# Designing a minibinder against the lipoprotein NlpE

The target is the putative lipoprotein NlpE from Gammaproteobacteria, involved in copper resistance.

Target sequence: MKAISRNTLVAAGLLLLTACASDPNPDTNFIRVTERFGGTLPCNDCQGIHTDLILKRSASTGAPAGFYLHETRIDAPGGERVNTSWGQWSHSDGKGSRQQDLYVLHPEVGEQRLYQSDADGKLQPLDARGNPVNNAEGDPVLLNRIASELAAATP

Starting binder sequence: NEIEIIIKIIKHIIEIIRILKRLIMLYEILYEYKNNEEDKEFYKYIKKEIKETKKDLSLKIKLYLELVQ

Modelled complex:
């Protein structure tokens, strides 16, 4: 307890790395289904934000199993800027008369992102207060579902 | 002191784990889009992201080894 040798610290570090790499829930780690959405969102200091959102679900349970978000600011000062975000996400069904499918991204780094699903399966981005994000003309901005074509076969 | 050193080590390990999780996600995406003719540009930037993430991982591992050396 008093003195920790260098060899003990190295061994502990290696064991922790191995344990963490092998500790994910088996149902979520092996087979996942991908949903992809894309579009261009409004930008105050650029021409737009080209957005690619990947949502993953467990194939066996349908539960959220990670996300990847890629944003490119078009014609921003200093050129195009790429921001990527990744982590876990959650899906919250609202109770009531509306189909209020709320999608919340919980990135490993950065702020939460909110979306709601519309009747056509598109995602409408929401601000931090839950209000729809609209373009400069006041029209709704939607991320369209992008079909994923896997090699040769559908499972 | 020893507690302070242990905290630094844990922070480095957490960073490495975070990078590994991202890398796993990127490889899963790369595999799913390997033969997607309509999304060659998306495939290319996923490959670029993987290269950048591997460089970051290598650097973080090097810093960890220097810390525990």
């Amino acid at each position: 307890m008093k003195a920790i040798s260098r060899n003990t610290l190295v061994a502990a570090g290696l064991l922790l790395l191995t344990a963490c790499a092998s500790d994910p829930n088996p149902d979520t780690n092996f087979i996942r289904v991908t949903e992809r959405f894309g579009g261009t969102l409004p930008c105050n200091d650029c021409q737009g934000i080209h957005t690619d959102l990947i949502l993953k679900r467990s194939a066996s349970t349908g539960a959220p199993a990670g996300f990847y978000l890629h944003e490119t600011r078009i014609d921003a000062p200093g050129g195009e800027r790429v921001n990527t975000s990744w982590g876990q996400w959650s899906h919250s069904d609202g109770k009531g008369s509306r189909q209020q499918d709320l999608y919340v991204l919980h990135p490993e780094v950065g702020e939460q992102r909110l979306y709601q699903s519309d009747a056509d399966g598109k995602l409408q981005p929401l601000d931090a207060r839950g209000n729809p994000v609209n373009n400069a003309e006041g029209d709704p901005v939607l991320l369209n579902r992008i079909a994923s074509e896997l090699a040769a076969a559908t499972p | 002191n020893e507690i302070e050193i242990i905290i630094k080590i844990i922070k480095h390990i957490i960073e490495i784990i975070r990078i590994l999780k991202r890398l796993i996600m990127l490889y899963e995406i790369l595999y799913e889009y390997k033969n997607n003719e309509e999304d060659k540009e998306f495939y290319k930037y996923i490959k670029k992201e993987i290269k950048e993430t591997k460089k970051d991982l290598s650097l973080k591992i090097k810093l960890y080894l220097e810390l525990v050396q």

All structures and binding effects described here are predicted by computation, and none is measured in a laboratory.

## Around the target's W86 and Y68

The first mutant carries R18→S in the binder's first helix, where the arginine lies against the target's W86 and E108. It ranks about level with the starting design, which remains the best design so far. Serine only grazes those residues and the binder settles differently, bringing its E49 against the target's T84. The long arginine appears dispensable.

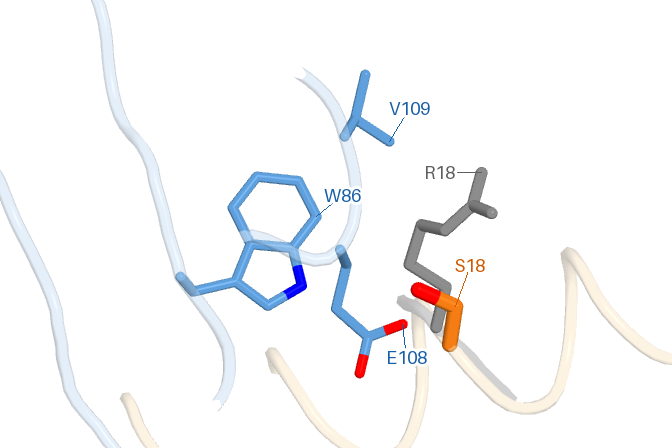
R18→S near the target's W86, E108 and V109, with the old side chain in gray, the new one in orange and target residues in blue. Throughout, dashed lines are the polar contacts of just the one model drawn; the text goes by what most predictions agree on, which may be fewer bonds.

The next mutant combines R22→Q and E28→R in the same helix. R22 hydrogen-bonds to the target's T84 and rests on W86, while E28 forms a salt bridge with the target's R32. The mutant ranks lower than the best design so far, and the calculation cannot place it reliably on the target. An arginine facing R32 would turn attraction into repulsion, though the loss of R22 may also contribute.

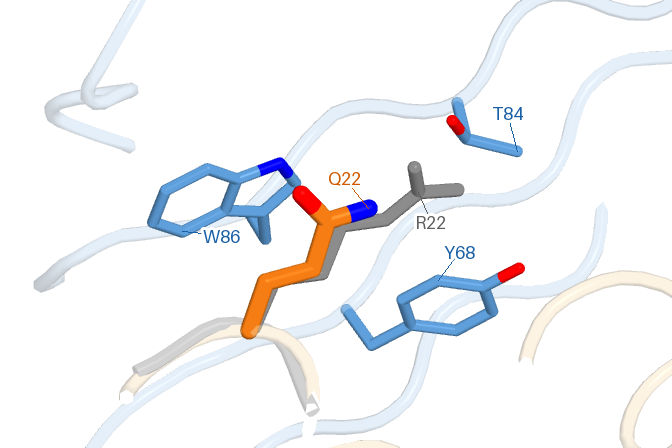
R22→Q beside the target's Y68, T84 and W86, with the mutant laid onto the earlier design's pose.

In the binder's second helix, E49→D shortens a glutamate that only brushes the target's Y68, H70, V82 and T84. The calculation favors this mutant, and it becomes the best design so far. Aspartate lies against Y68 and hydrogen-bonds to it, and the binder's F42 also reaches that ring. With one methylene fewer, the side chain probably holds its carboxylate at a better distance from the tyrosine hydroxyl.

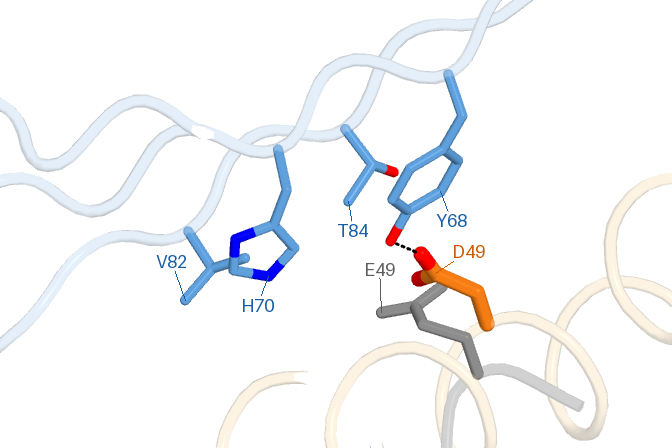
E49→D among the target's Y68, H70, V82 and T84.

With D49 in place, I5→W and I29→D are made together in the first helix. I5 has no lasting contact with the target, whereas I29 nestles against the target's I54 and Y68. This mutant ranks far lower, and its position on the target is uncertain. The likelier cause is a charge forced onto a hydrophobic patch, where it would shed water without gaining a partner, but the tryptophan is not tested separately.

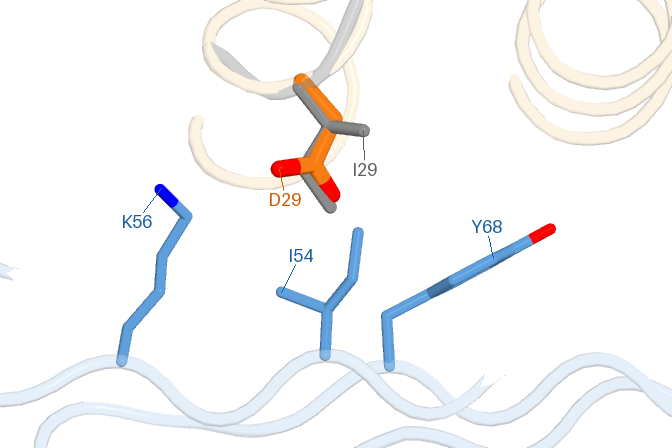
I29→D near the target's I54, K56 and Y68, with the mutant laid onto the earlier design's pose.

R22→K changes a binder arginine that, in the best design so far, rests on the target's W86 but no longer bonds to T84. The mutant ranks higher, so K22 is carried forward with D49. Lysine keeps the W86 contact and restores the T84 hydrogen bond, while the binder's Y31 gains a hydrogen bond to the target's T154. Lysine retains the positive charge and a hydrocarbon stem, and its smaller tip may fit more easily beside the threonine.

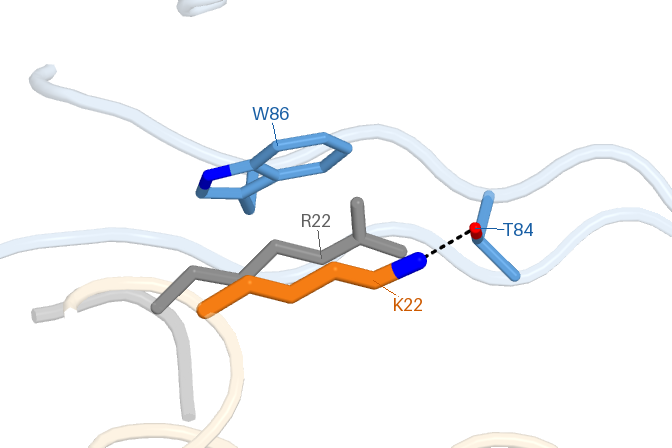
R22→K beside the target's T84 and W86.

## The target's sheet and its surroundings

E38→A alters the binder's connecting loop, at a residue with no persistent target contact. It comes with Y64→K in the second helix, where the tyrosine lightly touches the target's L9 and V10. The pair is strongly disfavored by the calculation. Neither new residue engages the target, the binder's I9 leaves the target's L9, and the binder's E28 loses a salt bridge to the target's K56. Y64 may help support the helices, but these contacts do not show which substitution is responsible.

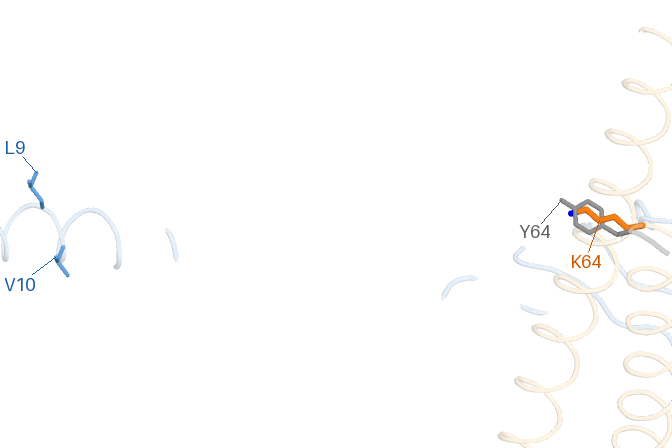
Y64→K near the target's L9 and V10.

Another mutant brings together L20→I, E28→T and E38→K. The binder's L20 skims the target's L17, E28 forms salt bridges with the target's R32 and K56, and E38 has no regular partner. The combination ranks lower than the best design so far. I20 loses touch with the target, T28 only grazes K56, and K38 brushes the target's E149. Losing the salt bridges is a plausible cause and fits the earlier result with E28→R, although neither mutant isolates position 28.

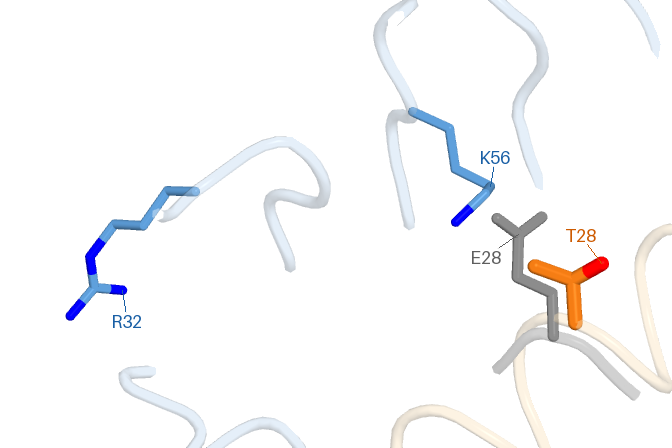
E28→T opposite the target's R32 and K56.

F42→Q replaces a ring in the second helix that covers R36, D52 and I54 on the target's sheet. On its own, this substitution ranks far lower. Glutamine makes only glancing contact with R36 and D52, and the binder moves, breaking the links from its K22 to the target's T84 and from its E28 to R32. The broad, flat ring probably anchors the binder in a way that a flexible amide cannot.

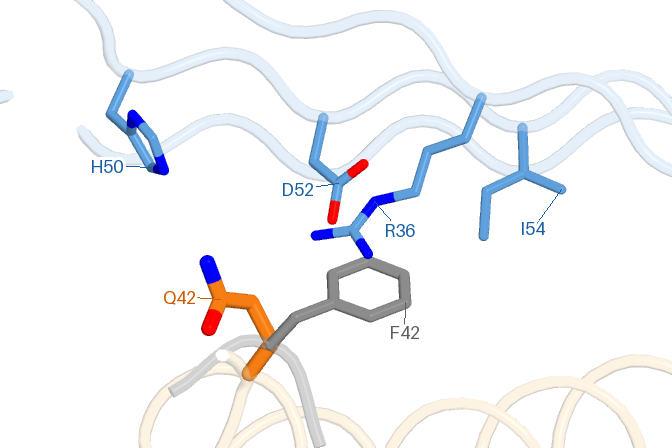
F42→Q over the target's R36, H50, D52 and I54.

The substitution L26→Y enlarges a first-helix residue that sits against the target's Y68. The calculation strongly disfavors it. Tyrosine still meets Y68 and some contacts form elsewhere, but the binder's M25 loses the target's G66 and F67, and its K22 loses the bond to T84. The space seems to suit leucine, with the larger ring displacing its neighbors.

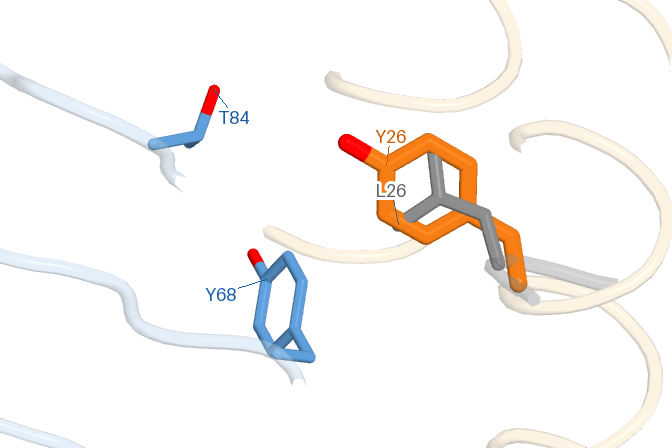
L26→Y beside the target's Y68 and T84.

I29→S and E32→P both fall late in the first helix. I29 contacts the target's I54 and Y68, while E32 hydrogen-bonds to the target's T34, pairs with K56, touches L150 and bonds backbone to backbone with A151. The mutant ranks far below the best design so far, and no dependable bound arrangement emerges. Either change could account for this: serine gives up hydrophobic bulk, while proline removes the charge and the backbone NH that a helix needs.

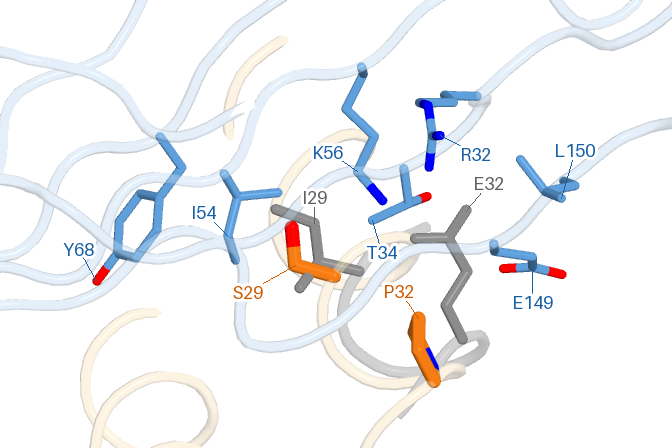
I29→S and E32→P near the target's R32, T34, I54, K56 and Y68.

## The rim of the interface

Y31→W in the first helix is paired with N36→L in the loop. The binder's Y31 hydrogen-bonds to the target's T154, and N36 sits loosely by the target's S148 and E149. This mutant ranks much lower. Leucine finds the target's L150, but tryptophan holds no contact, and the binder's E28 and M25 part from the target's K56 and F67, respectively. A new hydrophobic contact at the edge apparently fails to offset disturbance nearer the center.

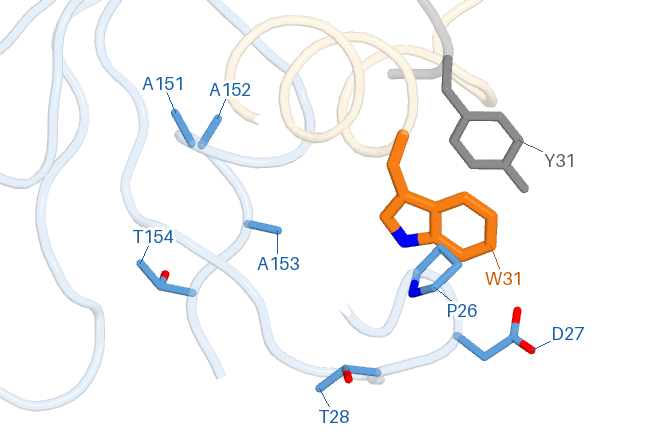
Y31→W near the target's P26 to T28 and A151 to T154.

Near the end of the second helix, L67→F changes a residue in faint contact with the target's R6. The ranking is essentially unchanged, and the best design so far keeps L67. Phenylalanine just reaches the target's M1, while the binder's I9, V68 and Q69 lose their contacts with the target's L9, V10 and R6. That these losses cost so little suggests this end of the interface is not decisive.

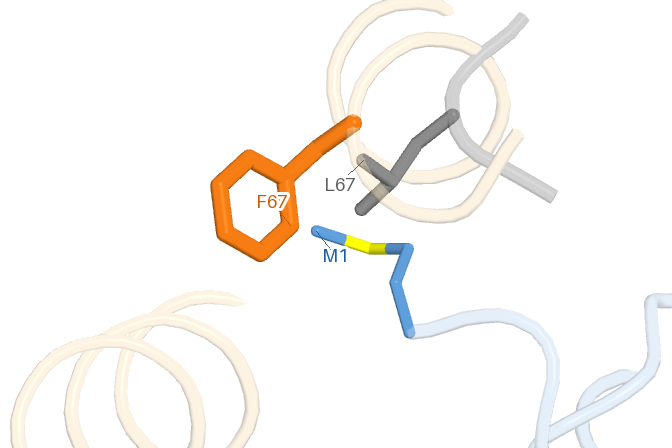
L67→F near the target's M1.

R18→S returns, now with N36→S and in a binder that has K22 and D49. Here R18 forms a salt bridge with the target's E108, and N36 grazes the target's S148 and E149. The calculation favors the mutant, and both serines are carried forward. S18 hydrogen-bonds to the target's W86, including through a backbone interaction, and still touches E108. S36 stays marginal, but the neighboring binder residues K34 and D39 gain contacts with the target's A151 and S148. Since R18→S alone was neutral earlier, the gain may come from S36, from the changed background or from the combination.

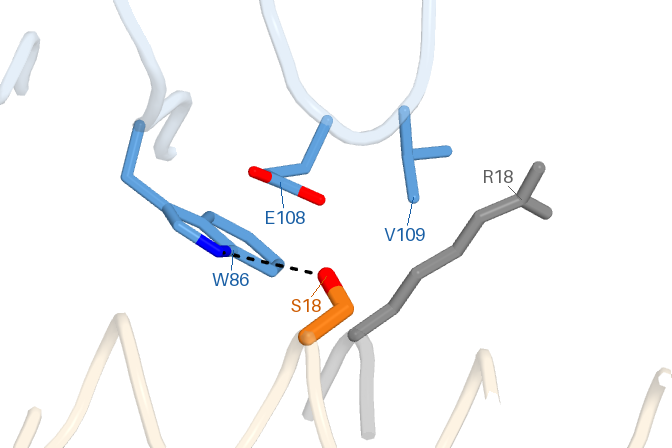
R18→S beside the target's W86, E108 and V109.

K21→L removes a first-helix lysine that forms a salt bridge with the target's E108. The mutant ranks lower than the best design so far. Leucine scarcely reaches E108 and no other contact changes, so the lost charge pair is the likely reason. It may matter especially now that position 18 offers no positive charge.

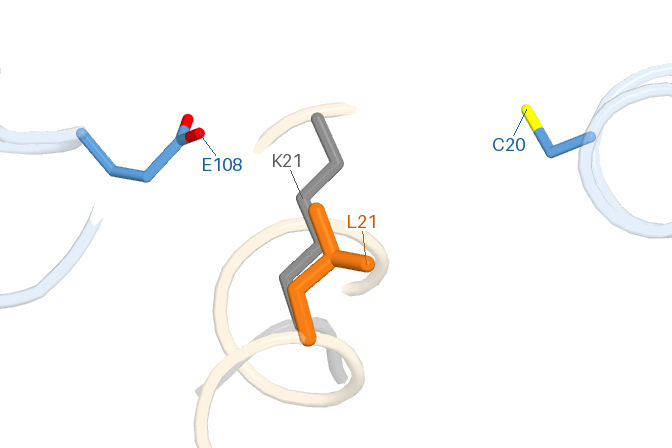
K21→L near the target's C20 and E108.

E2→Y, at the start of the first helix, accompanies K34→M in the loop. The binder's E2 brushes the target's M1, K2 and I4, and K34 lies against the target's A151. The pair is disfavored by the calculation. Neither replacement keeps hold of the target, and the binder's E28, E32 and D39 lose links to the target's K56, A151 and S148, respectively. The loop region may be loosened, though the two substitutions cannot be told apart.

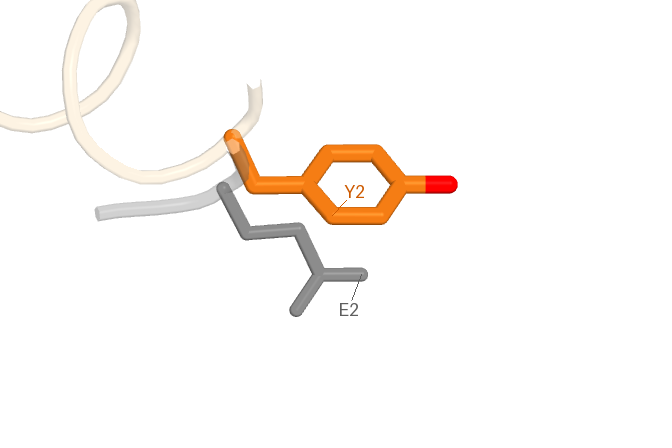
E2→Y with the old binder laid onto the new pose, and no target residue close enough to be drawn.

The next mutant joins E32→D, E38→K and Y45→I. The binder's E32 bonds with the target's T34, K56 and the backbone of A151, E38 hovers by the target's A147 to E149, and Y45 rests on the target's H70. It ranks higher and becomes the best design so far. D32 keeps the T34 hydrogen bond and the K56 salt bridge, though not the A151 bond. K38 hydrogen-bonds to the backbone of A147, I45 still meets H70, and the binder's M25 now reaches the target's Y68. Shorter side chains may allow a closer fit, but no single substitution can take the credit, and K38 also appeared in a mutant that ranked lower.

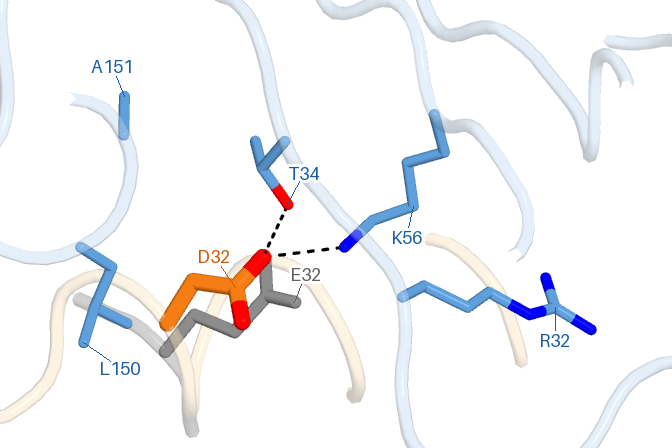
E32→D among the target's R32, T34, K56, L150 and A151.

## What the target wants from a binder

The best design overall carries R18→S, R22→K, E32→D, N36→S, E38→K, Y45→I and E49→D. It ranks far higher than the starting design, and its interface is predicted with confidence.

Final binder sequence: NEIEIIIKIIKHIIEIISILKKLIMLYEILYDYKNSEKDKEFYKIIKKDIKETKKDLSLKIKLYLELVQ

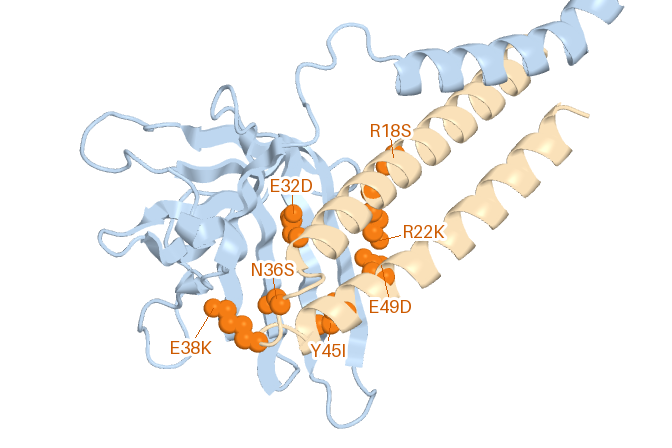
The final complex, with the target in pale blue, the binder in pale orange and side chains that differ from the start as orange spheres.

The predictions favor a hydrophobic center, with the binder's M25, L26, I29, F42 and I46 covering the target's sheet around I54 and Y68. Position 42 prefers its aromatic ring to glutamine, and position 26 prefers leucine to tyrosine. Position 29 is probably best kept nonpolar, although it was changed only alongside other residues. The binder's I9, I13, I16 and I17 add a hydrophobic face against the target's N-terminal helix, whose role is largely untested.

Around the center, the calculation favors well-matched polar groups. Acids at binder positions 28, 32 and 39 face the target's R32, K56 and R36, and lysine at 21 meets its E108. Lysine at 22 suits the target's T84 and W86, aspartate at 49 suits Y68, and serine at 18 can bond to W86 in the right background. The predicted rankings argue against polar residues or extra bulk in the center, proline in the first helix, and the loss of the charges at 21 and 28. They also caution against assuming that a residue with little target contact can be changed freely.